Student: What stands out at this site on the DUF427 domain-containing protein from an unclassified Rothia?

Tutor: A loop tryptophan, surrounded by side chains from our starting nanobody. Structures and effects on binding here are all computed, with nothing measured.

Student: The target is MRRYTVRAVASGQEIARTSDALLIEGNFYFPSHDVISEALEPARLRTLCVWKGIARYQHVIVNGERISHGAWVYPLPLPWAWFVKGRVAFDVTQGIDVVQESTQTDINSRENRG

The starting nanobody, numbered sequentially along its chain, is QVQLVESGGGLVQAGDSLTLSCAASGRTSSIIMLGWFRQHPGKEREFVASIDVADGSTYYADSVKGRFTISRDDVKNMVYLQMNSLKPEDTAVYYCAAALAFRFGGPWEINEYWGQGTQVTVSS

How do they meet?

Tutor: That tryptophan is the target's W80, flanked by its W51, P79 and F83. Nearby, the binder's CDR3 backbone hydrogen-bonds to the target's strand at L23. Each round is compared with the running best, initially this design.

Student: First come G to N at position 106 and E to D at position 109, in CDR3. The glycine grazes target Y4, and the glutamate rests on target L23. Is that bad news for binding?

Tutor: Yes, predicted binding suffers. D109 keeps the L23 contact, while N106 meets target M1 and R2 and hydrogen-bonds to the S19 backbone. These contacts don't explain the drop.

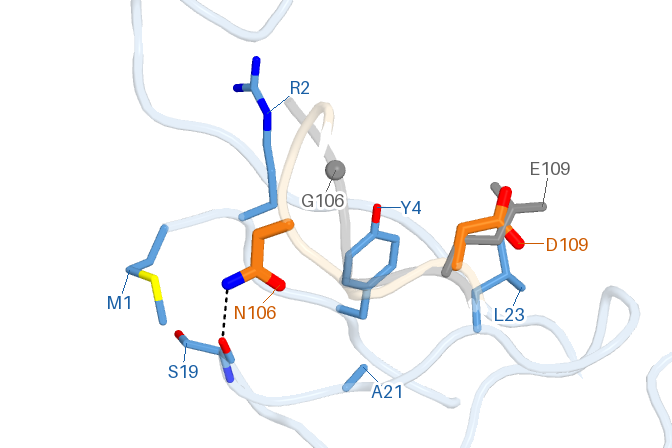
G to N at 106 and E to D at 109 near target M1, R2, S19 and L23, with old side chains gray, new ones orange and target residues blue. Throughout, dashed lines are the polar contacts of just the one model drawn; only those that persist from model to model count as bonds in the text.

Student: What's your estimate for M to L at position 33, in CDR1? The methionine lies against target W80.

Tutor: It weakens binding, by this estimate. Leucine keeps W80 and adds target F83, but its branched shape may fit less comfortably than flexible methionine.

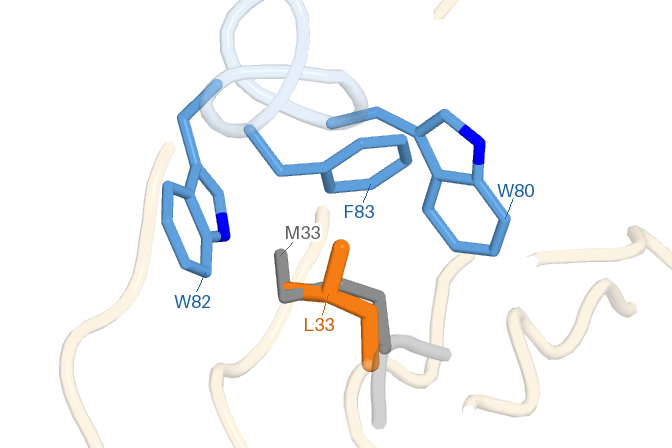
M to L at 33 beside target W80, W82 and F83.

Student: CDR3's proline touches target Y4, A21 and F28. Does P to V at position 107 improve the fit?

Tutor: Yes, predicted binding improves, so valine joins the running best. It keeps Y4 and A21 without F28, and binder F37 gains target L78. Opening proline's ring may let the loop settle while staying hydrophobic.

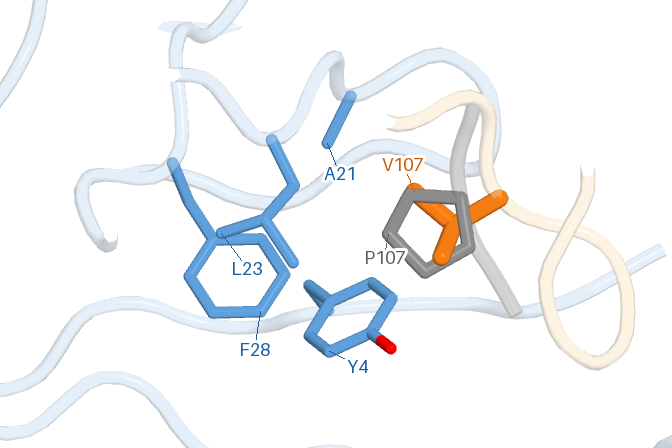
P to V at 107 near target Y4, A21 and F28.

Student: Would G to N at position 106 hurt by itself? The glycine now just brushes target R2.

Tutor: Yes, binding is expected to suffer, although asparagine packs against R2 and hydrogen-bonds to its backbone. Perhaps the loop needs glycine's backbone freedom.

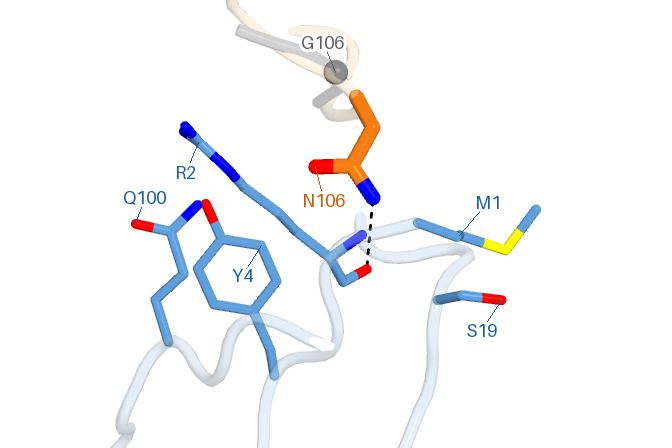
G to N at 106 beside target M1, R2 and Y4.

Student: How would you rate Y to W at position 59, in CDR2, with E to L at position 109? The old residues rest on target P79 and L23, respectively.

Tutor: The estimate is much weaker binding. Both contacts survive, so they offer no explanation, and neither swap can be blamed separately.

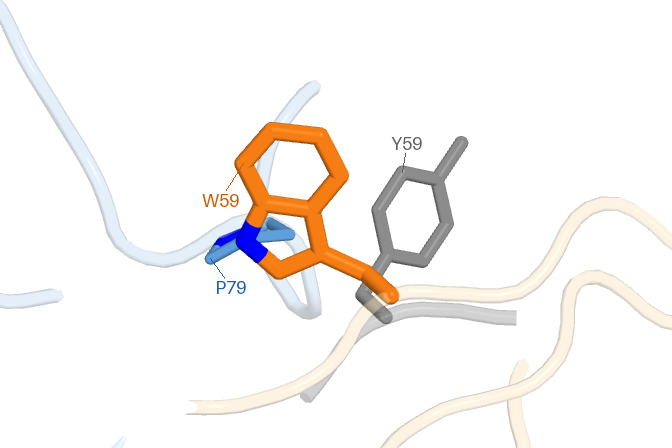
Y to W at 59 against target P79.

Student: Does A to K at position 99 make a better match? That CDR3 alanine touches target W80.

Tutor: No, modelled binding worsens. Lysine reaches target W51, W80 and F83, but the pose shifts, and binder F37 and F47 lose contacts. Burying a charge among aromatic rings is probably costly.

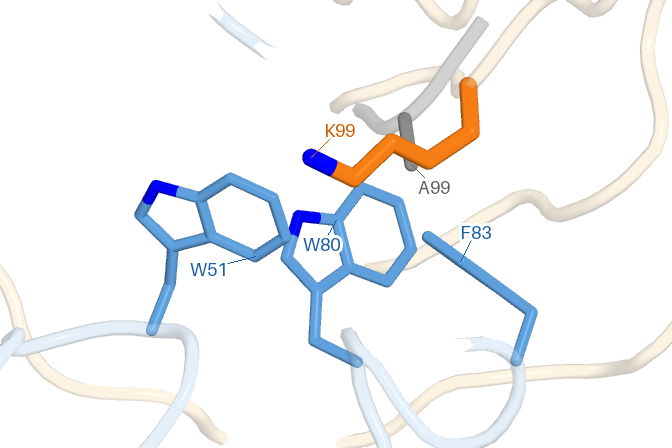
A to K at 99 among target W51, W80 and F83.

Student: Is there trouble in Y to L at position 59 with I to L at position 110? The tyrosine covers target P79; the CDR3 isoleucine touches target F83 and makes a backbone bond with L23.

Tutor: Yes, predicted binding falls sharply. No reliable pose emerges, leaving no contacts to interpret.

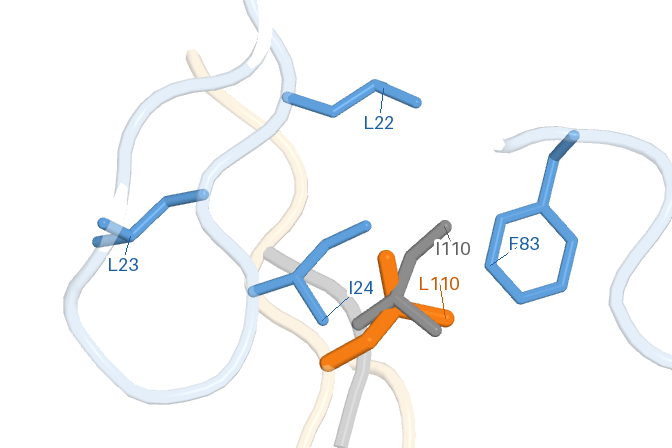
I to L at 110 near target L22, L23, I24 and F83.

Student: What do you expect from R to P at position 103, in CDR3? The arginine hardly reaches target M1.

Tutor: Binding is roughly preserved, by this estimate. Proline also only skims M1, suggesting a peripheral position. The running best keeps arginine.

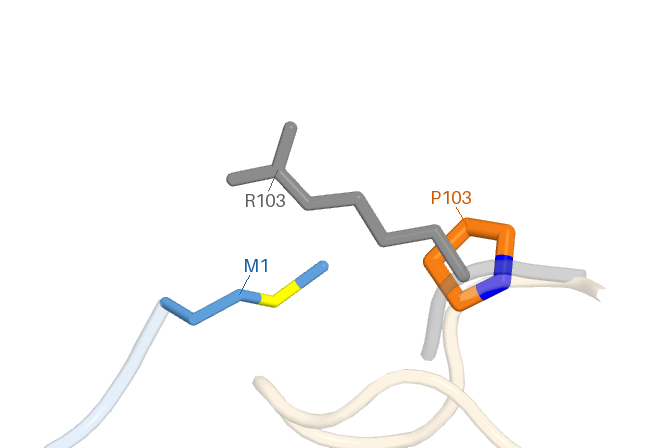
R to P at 103 near target M1.

Student: Do E to K at position 109 and E to P at position 112 improve complementarity? Binder E109 touches target L23. E112, also in CDR3, packs against and hydrogen-bonds to target W51, close to the negative E25.

Tutor: Yes, computed binding improves, and both are carried forward. K109 keeps L23, P112 rests on E25 and W51, and binder N111 gains a hydrogen bond to E25's backbone. Relieving charge repulsion plausibly helps, though the swaps share the credit.

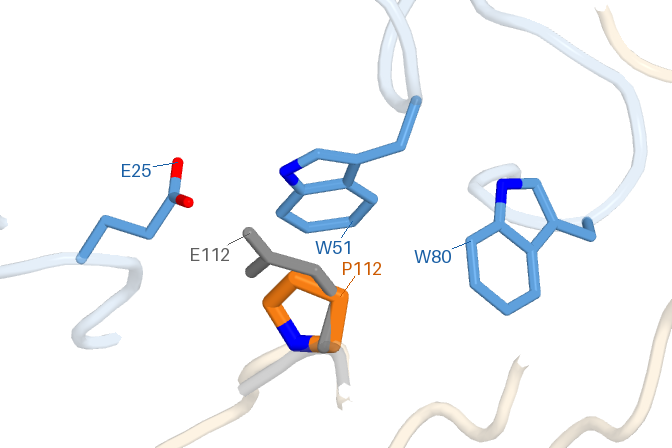
E to P at 112 beside target E25 and W51.

Student: Now Y to V at position 59, over target P79, and P to W at position 112, against target E25 and W51. Bad news?

Tutor: Yes, a large predicted loss. Valine still touches P79. Tryptophan spreads as far as target K52, W80 and F83, while binder S50 loses W80. Crowding is possible, but so is a cost from losing the tyrosine.

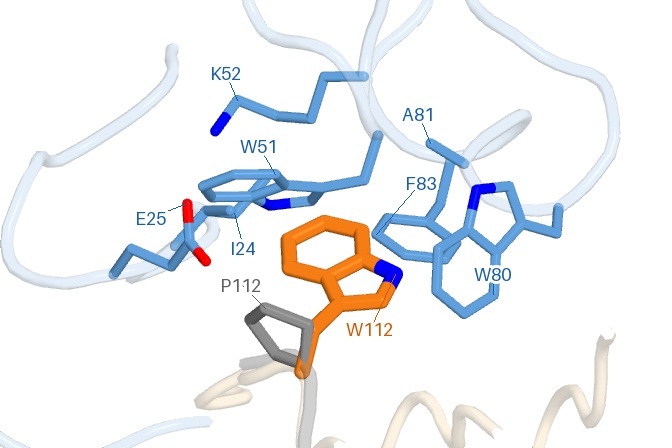
P to W at 112 among target E25, W51, K52, W80 and F83.

Student: Your estimate for S to G at position 50? This CDR2 serine touches target W80.

Tutor: Predicted binding holds about level. Glycine makes no lasting contact, so serine's touch seems to matter little. The running best retains serine.

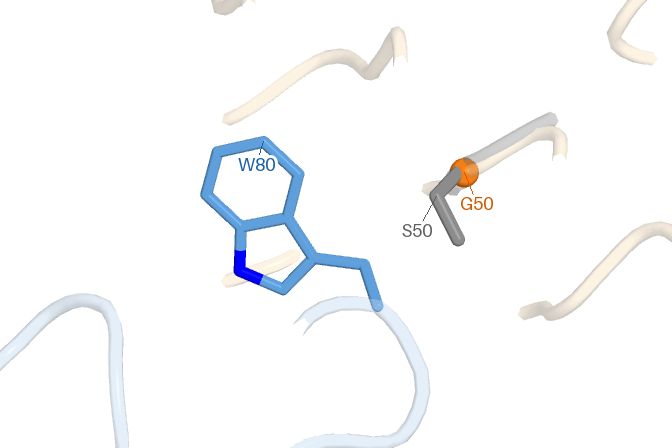
S to G at 50 beside target W80.

Student: Is the fit better with G to L at position 105 and I to L at position 110? The CDR3 glycine's backbone bonds to target Y4 and Q100. The isoleucine touches target L22 and F83 and pairs with L23's backbone.

Tutor: No, modelled binding worsens. All those contacts persist, so the cause is unclear.

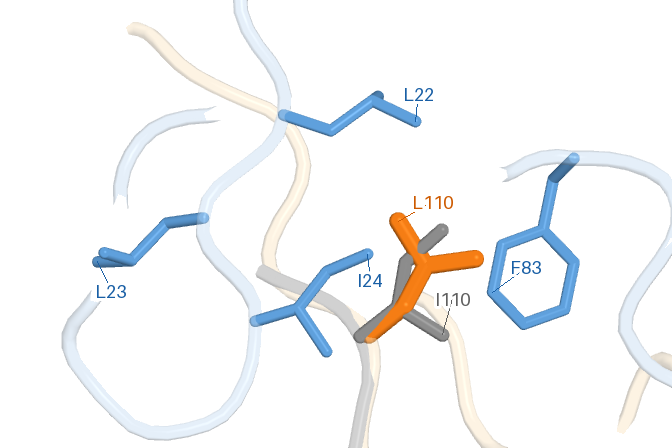
I to L at 110 between target L22, L23 and F83.

Student: Does Y in place of G at position 106 do harm? The glycine now shares a backbone hydrogen bond with target R2.

Tutor: Yes, predicted binding drops. Tyrosine touches and hydrogen-bonds to R2, but the backbone pairing goes, as do binder G105's bond to target Q100 and binder W108's contact with M1. As with asparagine, a side chain may strain the loop.

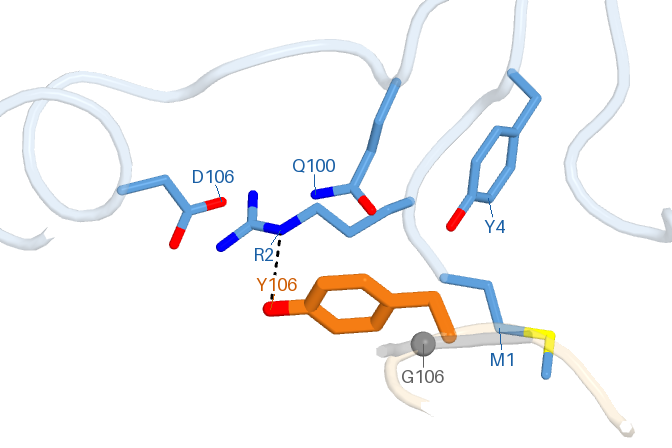
G to Y at 106 near target M1, R2 and Q100.

Student: How do you judge A to I at position 99, where alanine touches target W80?

Tutor: It strengthens binding, by this estimate, and enters the running best. Isoleucine reaches target W51, W80 and F83, although binder F47 loses P79 and W80. Lysine reached the same rings, so filling this space without a charge is probably what helps.

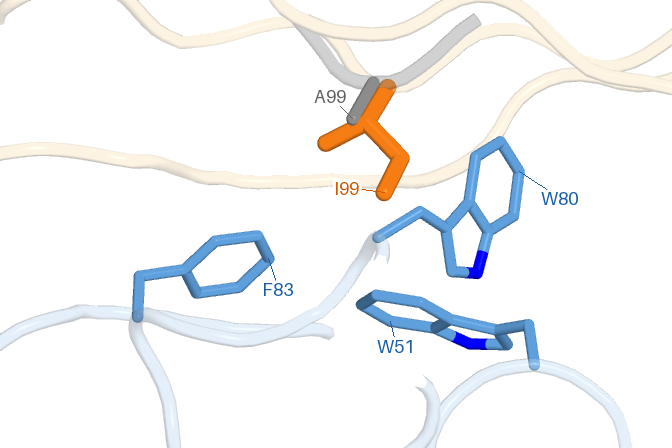
A to I at 99 among target W51, W80 and F83.

Student: Do I to G at position 99 and P to L at position 112 suit the interface better? The isoleucine touches those rings, and the proline target E25 and W51.

Tutor: No, computed binding worsens. Glycine has no stable contact. Leucine meets W51 and W80, but binder N111 loses its E25 bond and binder W114 leaves W51. An emptied pocket or a rearranged loop could be responsible.

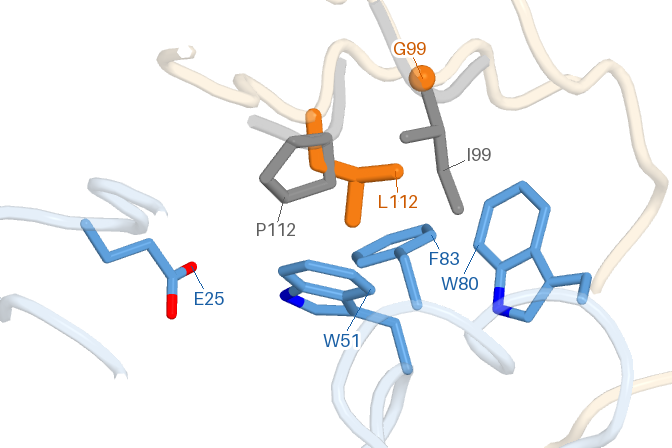
P to L at 112 and I to G at 99 near target E25, W51, W80 and F83.

Student: From those same contacts, are I to W at position 99 and P to W at position 112 bad news?

Tutor: Yes, predicted binding is far worse, with no trustworthy pose. Together, the tryptophans may overfill the space.

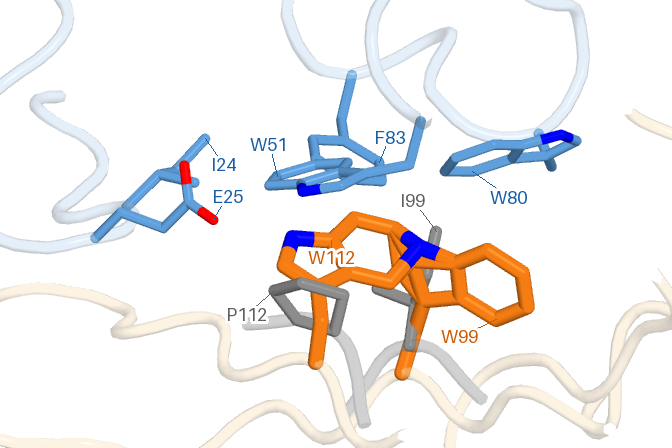
I to W at 99 and P to W at 112 near target E25, W51, W80 and F83.

Student: Which design is best overall?

Tutor: The one carrying I99, V107, K109 and P112. It is predicted to bind far better than the start, with a confidently modelled interface: QVQLVESGGGLVQAGDSLTLSCAASGRTSSIIMLGWFRQHPGKEREFVASIDVADGSTYYADSVKGRFTISRDDVKNMVYLQMNSLKPEDTAVYYCAAILAFRFGGVWKINPYWGQGTQVTVSS

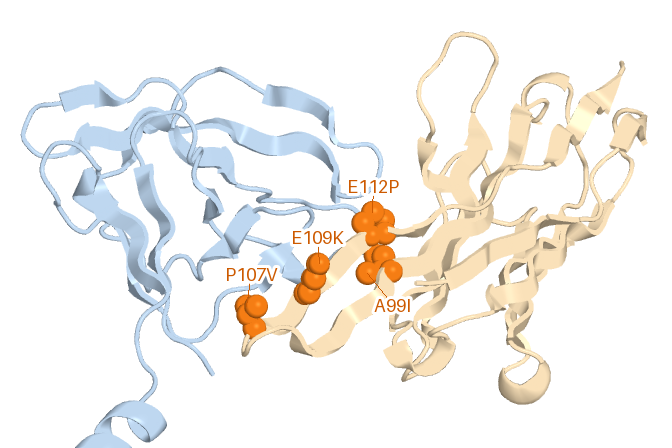
The final complex, with the target pale blue, the binder pale orange and side chains that differ from the start as orange spheres.

Student: So what does this target want?

Tutor: The predictions favor hydrophobic packing around its W51, W80 and F83, with medium-sized isoleucine at binder position 99, supported by M33 and framework F37. Along its L23 strand, they favor backbone pairing through binder W108 and I110, with valine at 107 and glycine at 106. K109 with P112 is preferred to the glutamates, leaving no negative charge beside target E25.

Keeping binder Y59 over target P79, and isoleucine at 110, looks prudent, though neither was swapped alone. Positions 50 and 103 appear more forgiving. The predictions discourage a charge at 99, larger residues at 106, leucine at 33 and combinations putting tryptophan at 112. Extra contacts alone are a poor guide.